# Reworking an antibody against a bacterial deaminase

Our target was a bacterial CMP/dCMP deaminase zinc-binding protein: MQHTQLYKKAQALTNTRTLTPECVVGEVGCALQTDRGNMYVGTSIDAACGIGFCAEQSAIASMVAGGESRITAIVAVDSNGNIVPPCGRCREMIYQVNHDNIDTEVMLAEDRMIKLADLLPERWQAIR

We started from this antibody Fv, its heavy and light chains each numbered sequentially: VH: EVQLVESGGGLVQPGGSLRLSCAASGFTFKFGGMSWVRQAPGKGLEWVATIWKILNEKYYLDSVKGRFTISRDSSKNTLYLQMNSLRAEDTAVYYCAPWPTKDSGYWGQGTLVTVSS VL: DIQMTQSPSSLSASVGDRVTITCKASQNIEKFLAWYQQKPGKAPKTLIYLASNLQTGVPSRFSGSGSGTDFTLTISSLQPEDFATYFCLQDYSDPETFGQGTKVEIK

The site took in the target's first helix, including His3, Tyr7, Lys8 and Ala12, a loop around Gly81, and the stretch from Met107 to Met113. Every structure and outcome you will meet was computed, and none was measured in a laboratory. Each round was built on the best design so far, the reference. Antibody residues are marked heavy or light; their partners belong to the target.

## Round 1: isoleucine in place of light Phe32

We begin in CDR-L1, where phenylalanine lay against Lys8, Lys9 and Ala12. The isoleucine variant probably bound less strongly, the model said. It kept only Lys8, and new contacts with Gln11 from heavy Trp99 and light Leu50 did not compensate. A flat ring presumably covered this helix face better than a branched side chain.

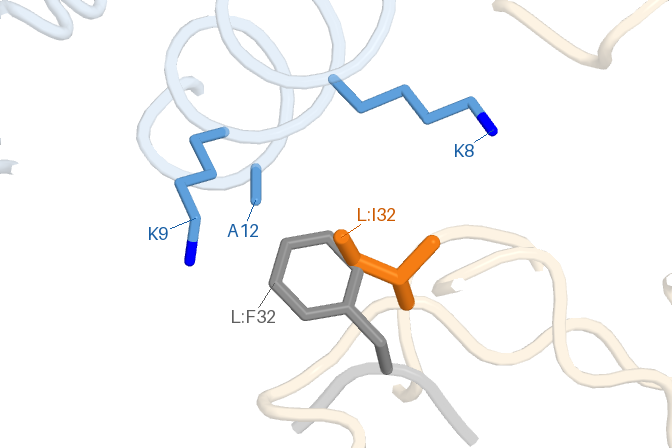
Isoleucine (orange) in place of light Phe32 (gray), with target Lys8, Lys9 and Ala12 (blue). Here and below, any dashes link polar atoms that lie close in one sampled model; the text follows the consensus of the predictions, so the two can differ.

## Round 2: phenylalanine in place of heavy Leu55

This CDR-H2 leucine touched His3 and Asp111, and its backbone hydrogen-bonded to that of Glu110. What the substitution did to predicted binding was strengthen it. Phenylalanine kept those contacts and reached Arg112 and Met113, likely burying more surface. It joined the reference.

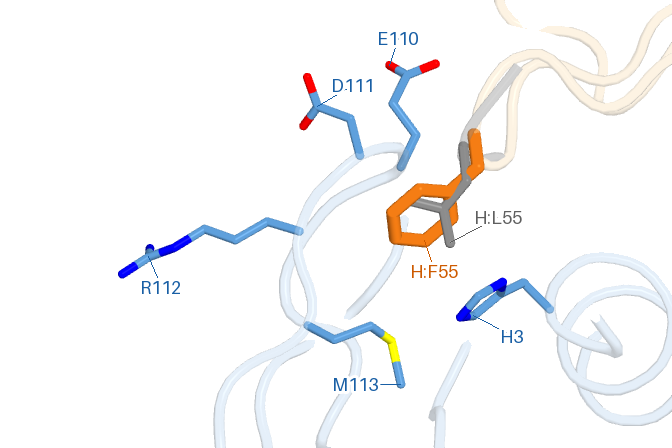
Phenylalanine at heavy 55, with His3 and Glu110 through Met113.

## Round 3: glycine in place of heavy Trp52, leucine in place of heavy Phe55

The tryptophan rested on Thr4 and Lys8, while the phenylalanine bridged His3 and the Met113 strand. Computed affinity afterward stood far below that of the reference, and the antibody could not be placed reliably. Since leucine had been workable at the start, suspicion fell mainly on losing the tryptophan's broad ring.

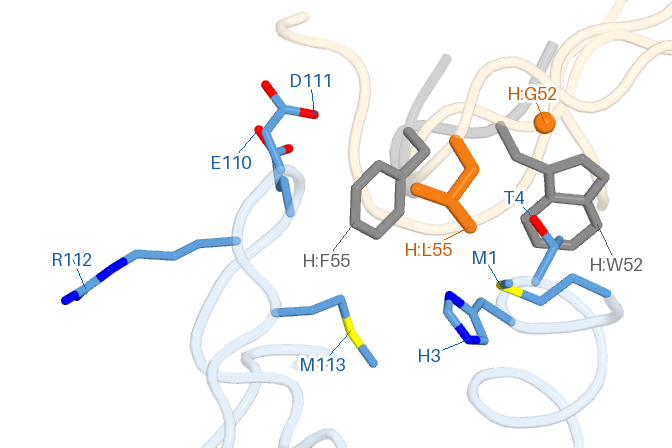
Glycine at heavy 52 and leucine at heavy 55, with His3, Thr4 and Glu110 through Met113.

## Round 4: aspartate in place of heavy Asn56, glycine in place of heavy Tyr59

The asparagine had no lasting partner, and the tyrosine by now only grazed Met1 and Thr4. For this variant, the modelled strength of binding grew. Neither new residue held onto the target, so contacts did not explain the gain. Both were carried forward.

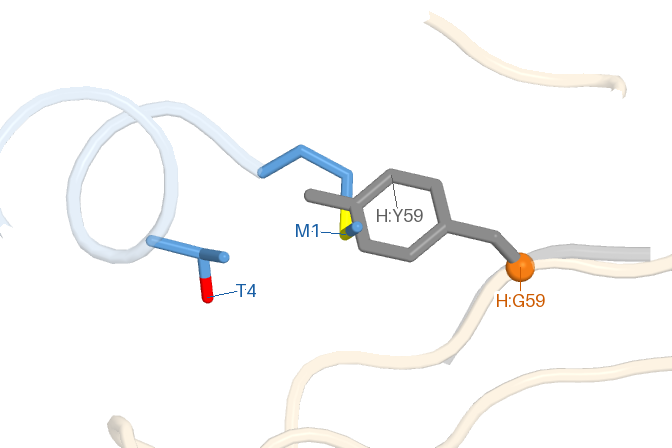
Glycine at heavy 59, with Met1 and Thr4.

## Round 5: leucine in place of light Tyr92

In CDR-L3, this tyrosine hydrogen-bonded to Gln5 through its backbone. Swapped into the reference, leucine did not appreciably alter predicted binding, and was not kept. Its backbone bonded to both Gln5 and Lys8. Apparently the main chain did the work here, and the ring was dispensable.

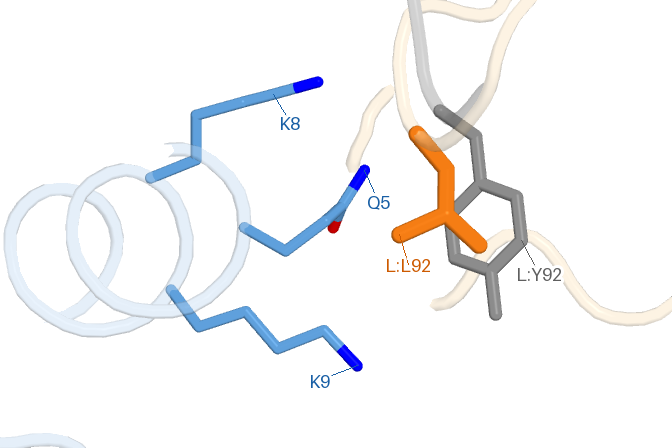
Leucine at light 92, with Gln5, Lys8 and Lys9.

## Round 6: glycine in place of heavy Ser104

This CDR-H3 serine made no stable contact. On this prediction, glycine would make binding about the same. It too stayed clear of the target, and although heavy Lys102 gained a hydrogen bond to the Ser79 backbone, the reference stood.

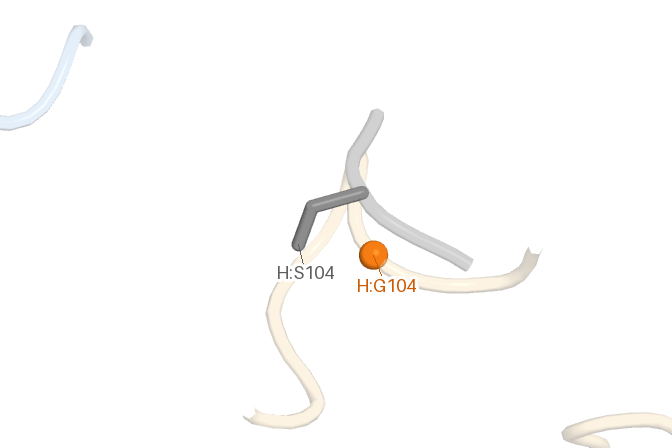
Glycine at heavy 104, with no target residue close enough to show.

## Round 7: serine in place of heavy Gly32, tyrosine in place of light Phe32, phenylalanine in place of light Asp94

The glycine brushed Tyr7 and the aspartate brushed Met1, while light Phe32 covered its helix patch. This variant probably bound less strongly, by the calculation.

There were gains: serine hydrogen-bonded to Tyr7, heavy Trp52 packed against that ring, and the new phenylalanine met Met1. But heavy Lys53 lost contacts it had developed with Tyr7 and Gly81, and the new tyrosine held only Lys8. Its hydroxyl may have fitted poorly, though the substitutions were not separated.

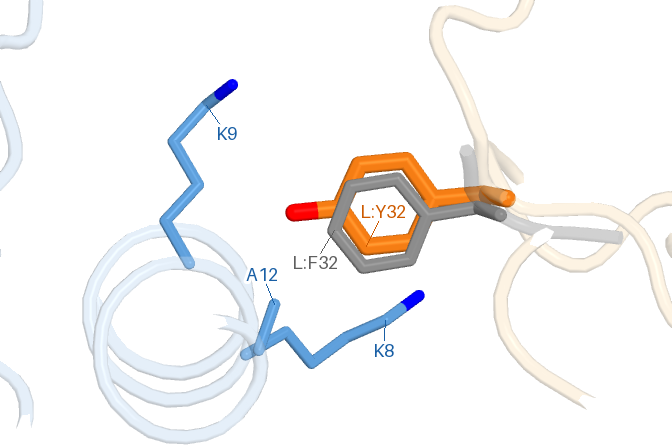
Tyrosine at light 32, with Lys8, Lys9 and Ala12.

## Round 8: tyrosine in place of heavy Lys58, aspartate in place of heavy Trp99, glutamine in place of light Phe32

The lysine just reached Met1. The tryptophan, in CDR-H3, leaned on Lys8 and Gln11, sharing Lys8 with the phenylalanine. What these substitutions did to computed binding was weaken it greatly.

Tyrosine and aspartate found no steady partners, glutamine only skimmed Lys8 and Lys9, and heavy Lys53 again left Tyr7 and Gly81. Remember that a lysine has a long hydrocarbon stem: the rings had likely been covering that of Lys8, which smaller polar groups could not do.

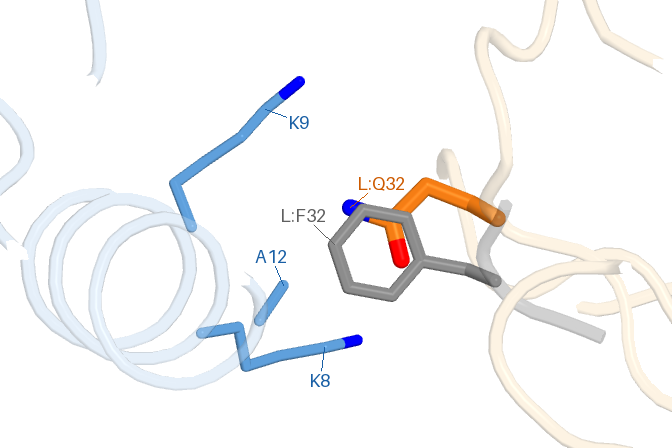
Glutamine at light 32, with Lys8, Lys9 and Ala12.

## Round 9: valine in place of light Leu50

This CDR-L2 leucine sat against Ala12. Predicted affinity with valine stood roughly level with that of the reference, which we retained. Valine still touched Ala12, and light Asn53 gained a hydrogen bond to Asn15. Either aliphatic side chain seemed sufficient.

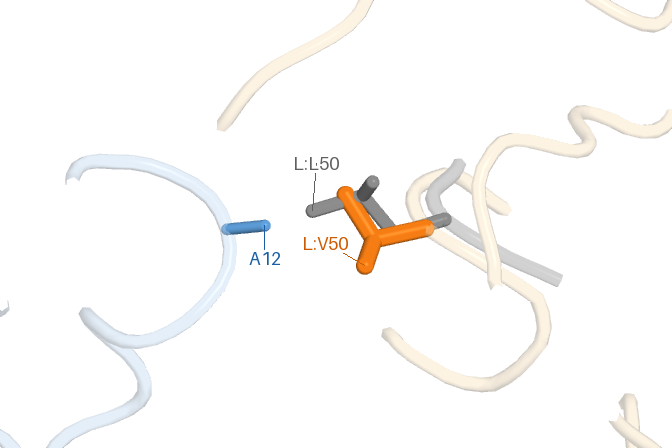
Valine at light 50, with Ala12.

## Round 10: phenylalanine in place of heavy Lys53, leucine in place of heavy Trp99

The lysine formed a salt bridge with Glu110 and hydrogen bonds with Tyr7 and the Gly81 backbone; the tryptophan lay on Lys8 and Gln11. For this variant, the expected strength of binding shrank.

Phenylalanine hardly reached Glu110, leucine lost hold of the helix, and heavy Trp52 came off Lys8. Losing either the polar links or the large ring could have been responsible.

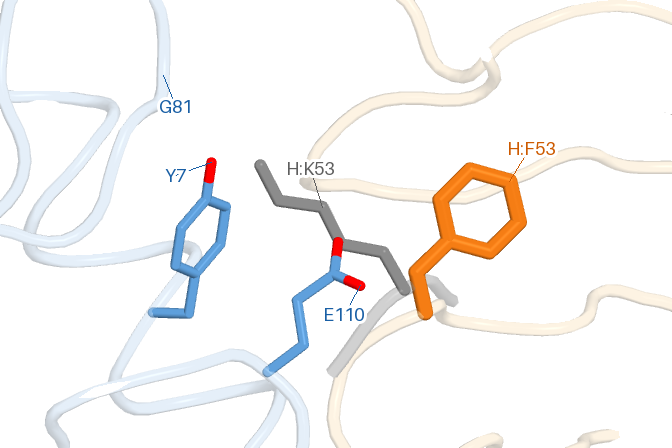
Phenylalanine at heavy 53, with Tyr7, Gly81 and Glu110.

## Round 11: aspartate in place of heavy Phe55, glutamate in place of light Phe32

One ring lay across His3 and Glu110 through Met113, the other across Lys8, Lys9 and Ala12. Swapped into the reference, the acids severely impaired predicted binding, leaving no trustworthy arrangement to inspect. Plausibly, two packing surfaces vanished together, and the aspartate also faced repulsion from Glu110 and Asp111.

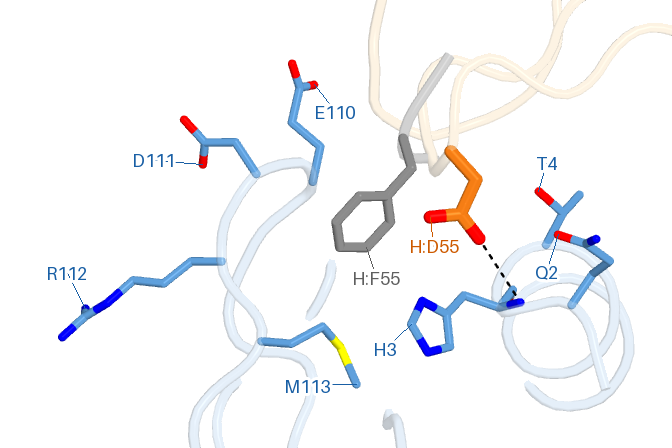
Aspartate at heavy 55, with His3 and Glu110 through Met113.

## Round 12: isoleucine in place of heavy Lys58

The lysine had only glancing contact with Met1. On this prediction, isoleucine would make binding much the same, so the reference stayed. It found no partner, as you might expect at the rim, though heavy Lys102 gained a hydrogen bond to Asn80.

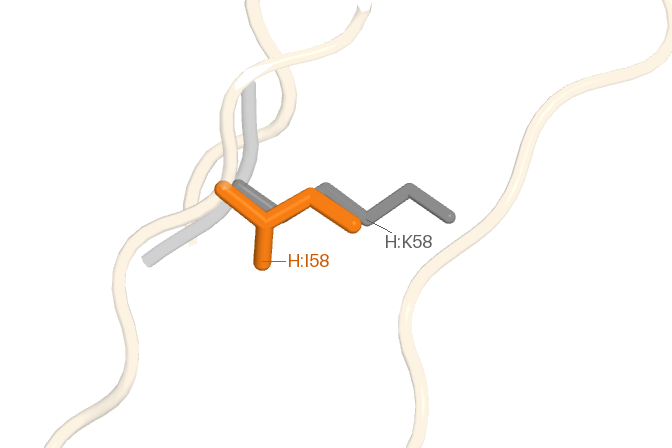
Isoleucine at heavy 58, with no target residue close enough to show.

## Round 13: methionine in place of heavy Gly32, leucine in place of light Tyr92, tryptophan in place of light Glu96

The glycine grazed Tyr7, the tyrosine's backbone bonded to Gln5, and the glutamate had no regular partner. This variant probably bound more strongly, according to the model, and became the reference.

Methionine packed on Tyr7, while heavy Lys53 gave up Tyr7 and Gly81. Leucine's backbone bonded to Gln5 and Lys8, tryptophan just touched Lys8, and light Glu30 settled against Lys9. Leucine alone had been neutral, suggesting that methionine, tryptophan or the combination helped, perhaps through added nonpolar packing.

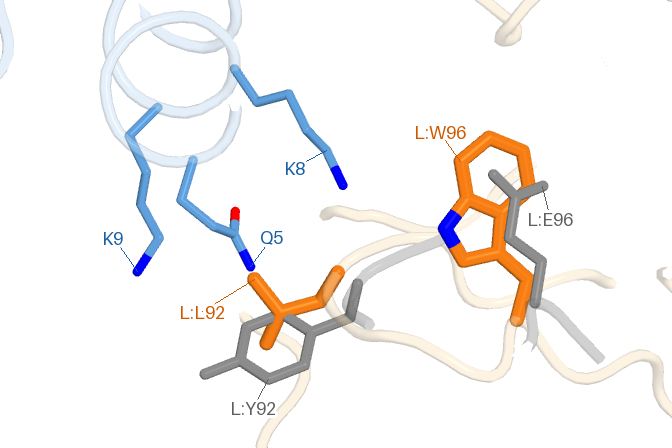
Leucine at light 92 and tryptophan at light 96, with Gln5, Lys8 and Lys9.

## Round 14: glycine in place of heavy Met32, glutamate in place of heavy Phe55, aspartate in place of light Glu30

Methionine rested on Tyr7, phenylalanine spanned His3 and Glu110 through Met113, and light Glu30 both packed and salt-bridged with Lys9. What the substitutions did to modelled binding was weaken it sharply.

Glycine scarcely reached Tyr7, and aspartate kept the salt bridge without the packing. The new glutamate held only His3, while heavy Glu57 lost its hydrogen bonds to His3 and Thr4. An acid at heavy 55 again looked unsuitable, though again it had company.

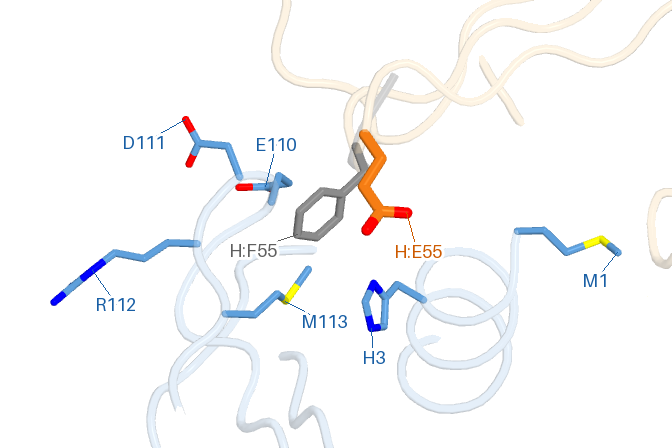
Glutamate at heavy 55, with His3 and Glu110 through Met113.

## Round 15: glutamate in place of heavy Ile54

This CDR-H2 isoleucine nestled among His3, Thr4, Tyr7 and Glu110. Predicted affinity with glutamate stood far below that of the reference.

The glutamate left the helix for Ile83 and Ala109. It hydrogen-bonded to the backbone of Glu110 and Asp111, but sat close to their negative charges, and heavy Phe55 lost its backbone bond to Glu110. Repulsion and lost packing likely outweighed the new bonds.

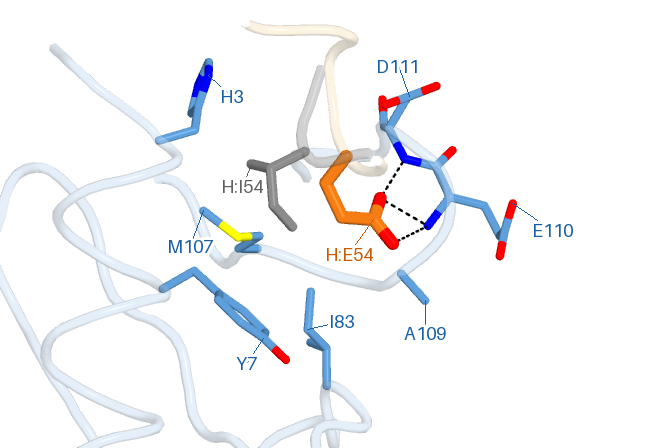
Glutamate at heavy 54, with His3, Tyr7, Ile83, Glu110 and Asp111.

## Round 16: histidine in place of light Phe32, phenylalanine in place of light Leu50, glycine in place of light Asp94

Light Phe32 covered Lys8, Lys9 and Ala12, the leucine touched Ala12, and the aspartate was free of the target. For this variant, the computed strength of binding shrank dramatically.

Histidine kept only Lys8, and light Glu30 stopped packing on Lys9. The new phenylalanine added Gln11, while glycine found no partner. The smaller, more polar ring at light 32 was a likely contributor, though not an isolated one.

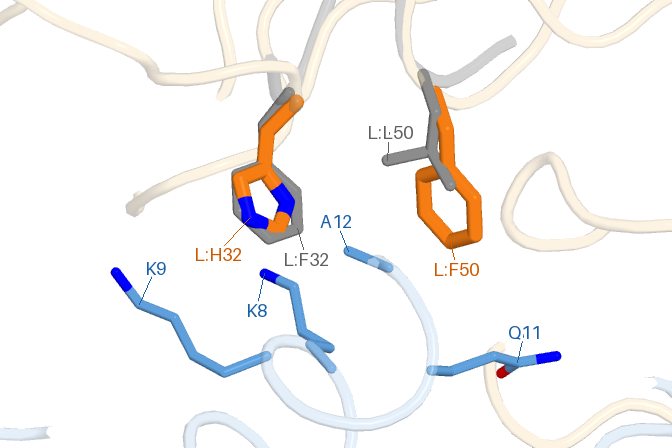
Histidine at light 32 and phenylalanine at light 50, with Lys8, Lys9, Gln11 and Ala12.

## The resulting design

The best design came from round 13, with a confidently modelled interface and predicted binding far stronger than at the start. It carried heavy Met32, Phe55, Asp56 and Gly59, and light Leu92 and Trp96.

Its sequence was: VH: EVQLVESGGGLVQPGGSLRLSCAASGFTFKFMGMSWVRQAPGKGLEWVATIWKIFDEKGYLDSVKGRFTISRDSSKNTLYLQMNSLRAEDTAVYYCAPWPTKDSGYWGQGTLVTVSS VL: DIQMTQSPSSLSASVGDRVTITCKASQNIEKFLAWYQQKPGKAPKTLIYLASNLQTGVPSRFSGSGSGTDFTLTISSLQPEDFATYFCLQDLSDPWTFGQGTKVEIK

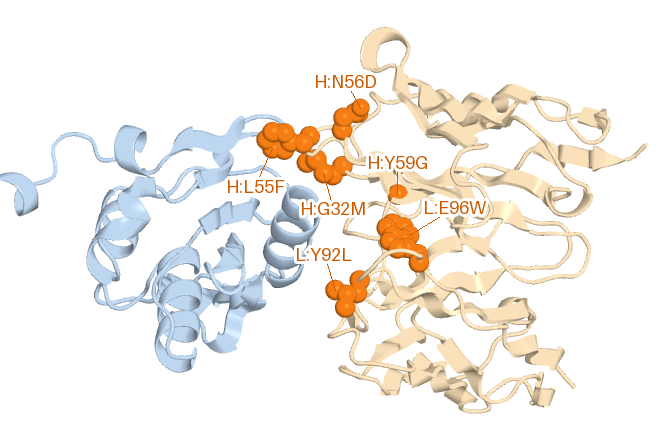
The final complex, target pale blue and antibody pale orange, with side chains that differ from the start as orange spheres.

## What this target wants

The predictions favored large rings along the first helix: tryptophans at heavy 52 and 99 around Lys8, and phenylalanine at light 32, where every replacement lost reach. Between that helix and the Glu110 loop, they favored isoleucine at heavy 54 and phenylalanine at heavy 55, extending to Met113. Methionine at heavy 32, against Tyr7, belonged to a favorable combination.

The best model also kept heavy Lys53 by Glu110, heavy Glu57 bonded to His3 and Thr4, light Glu30 paired with Lys9, and the backbones of light 91 and 92 bonded to the helix. Heavy 58 and 104 and light 50 and 92 tolerated the substitutions tried singly.

Above all, the predictions argued against acids at heavy 54 and 55, beside Glu110 and Asp111, and against trading the rings around Lys8 for smaller or polar side chains.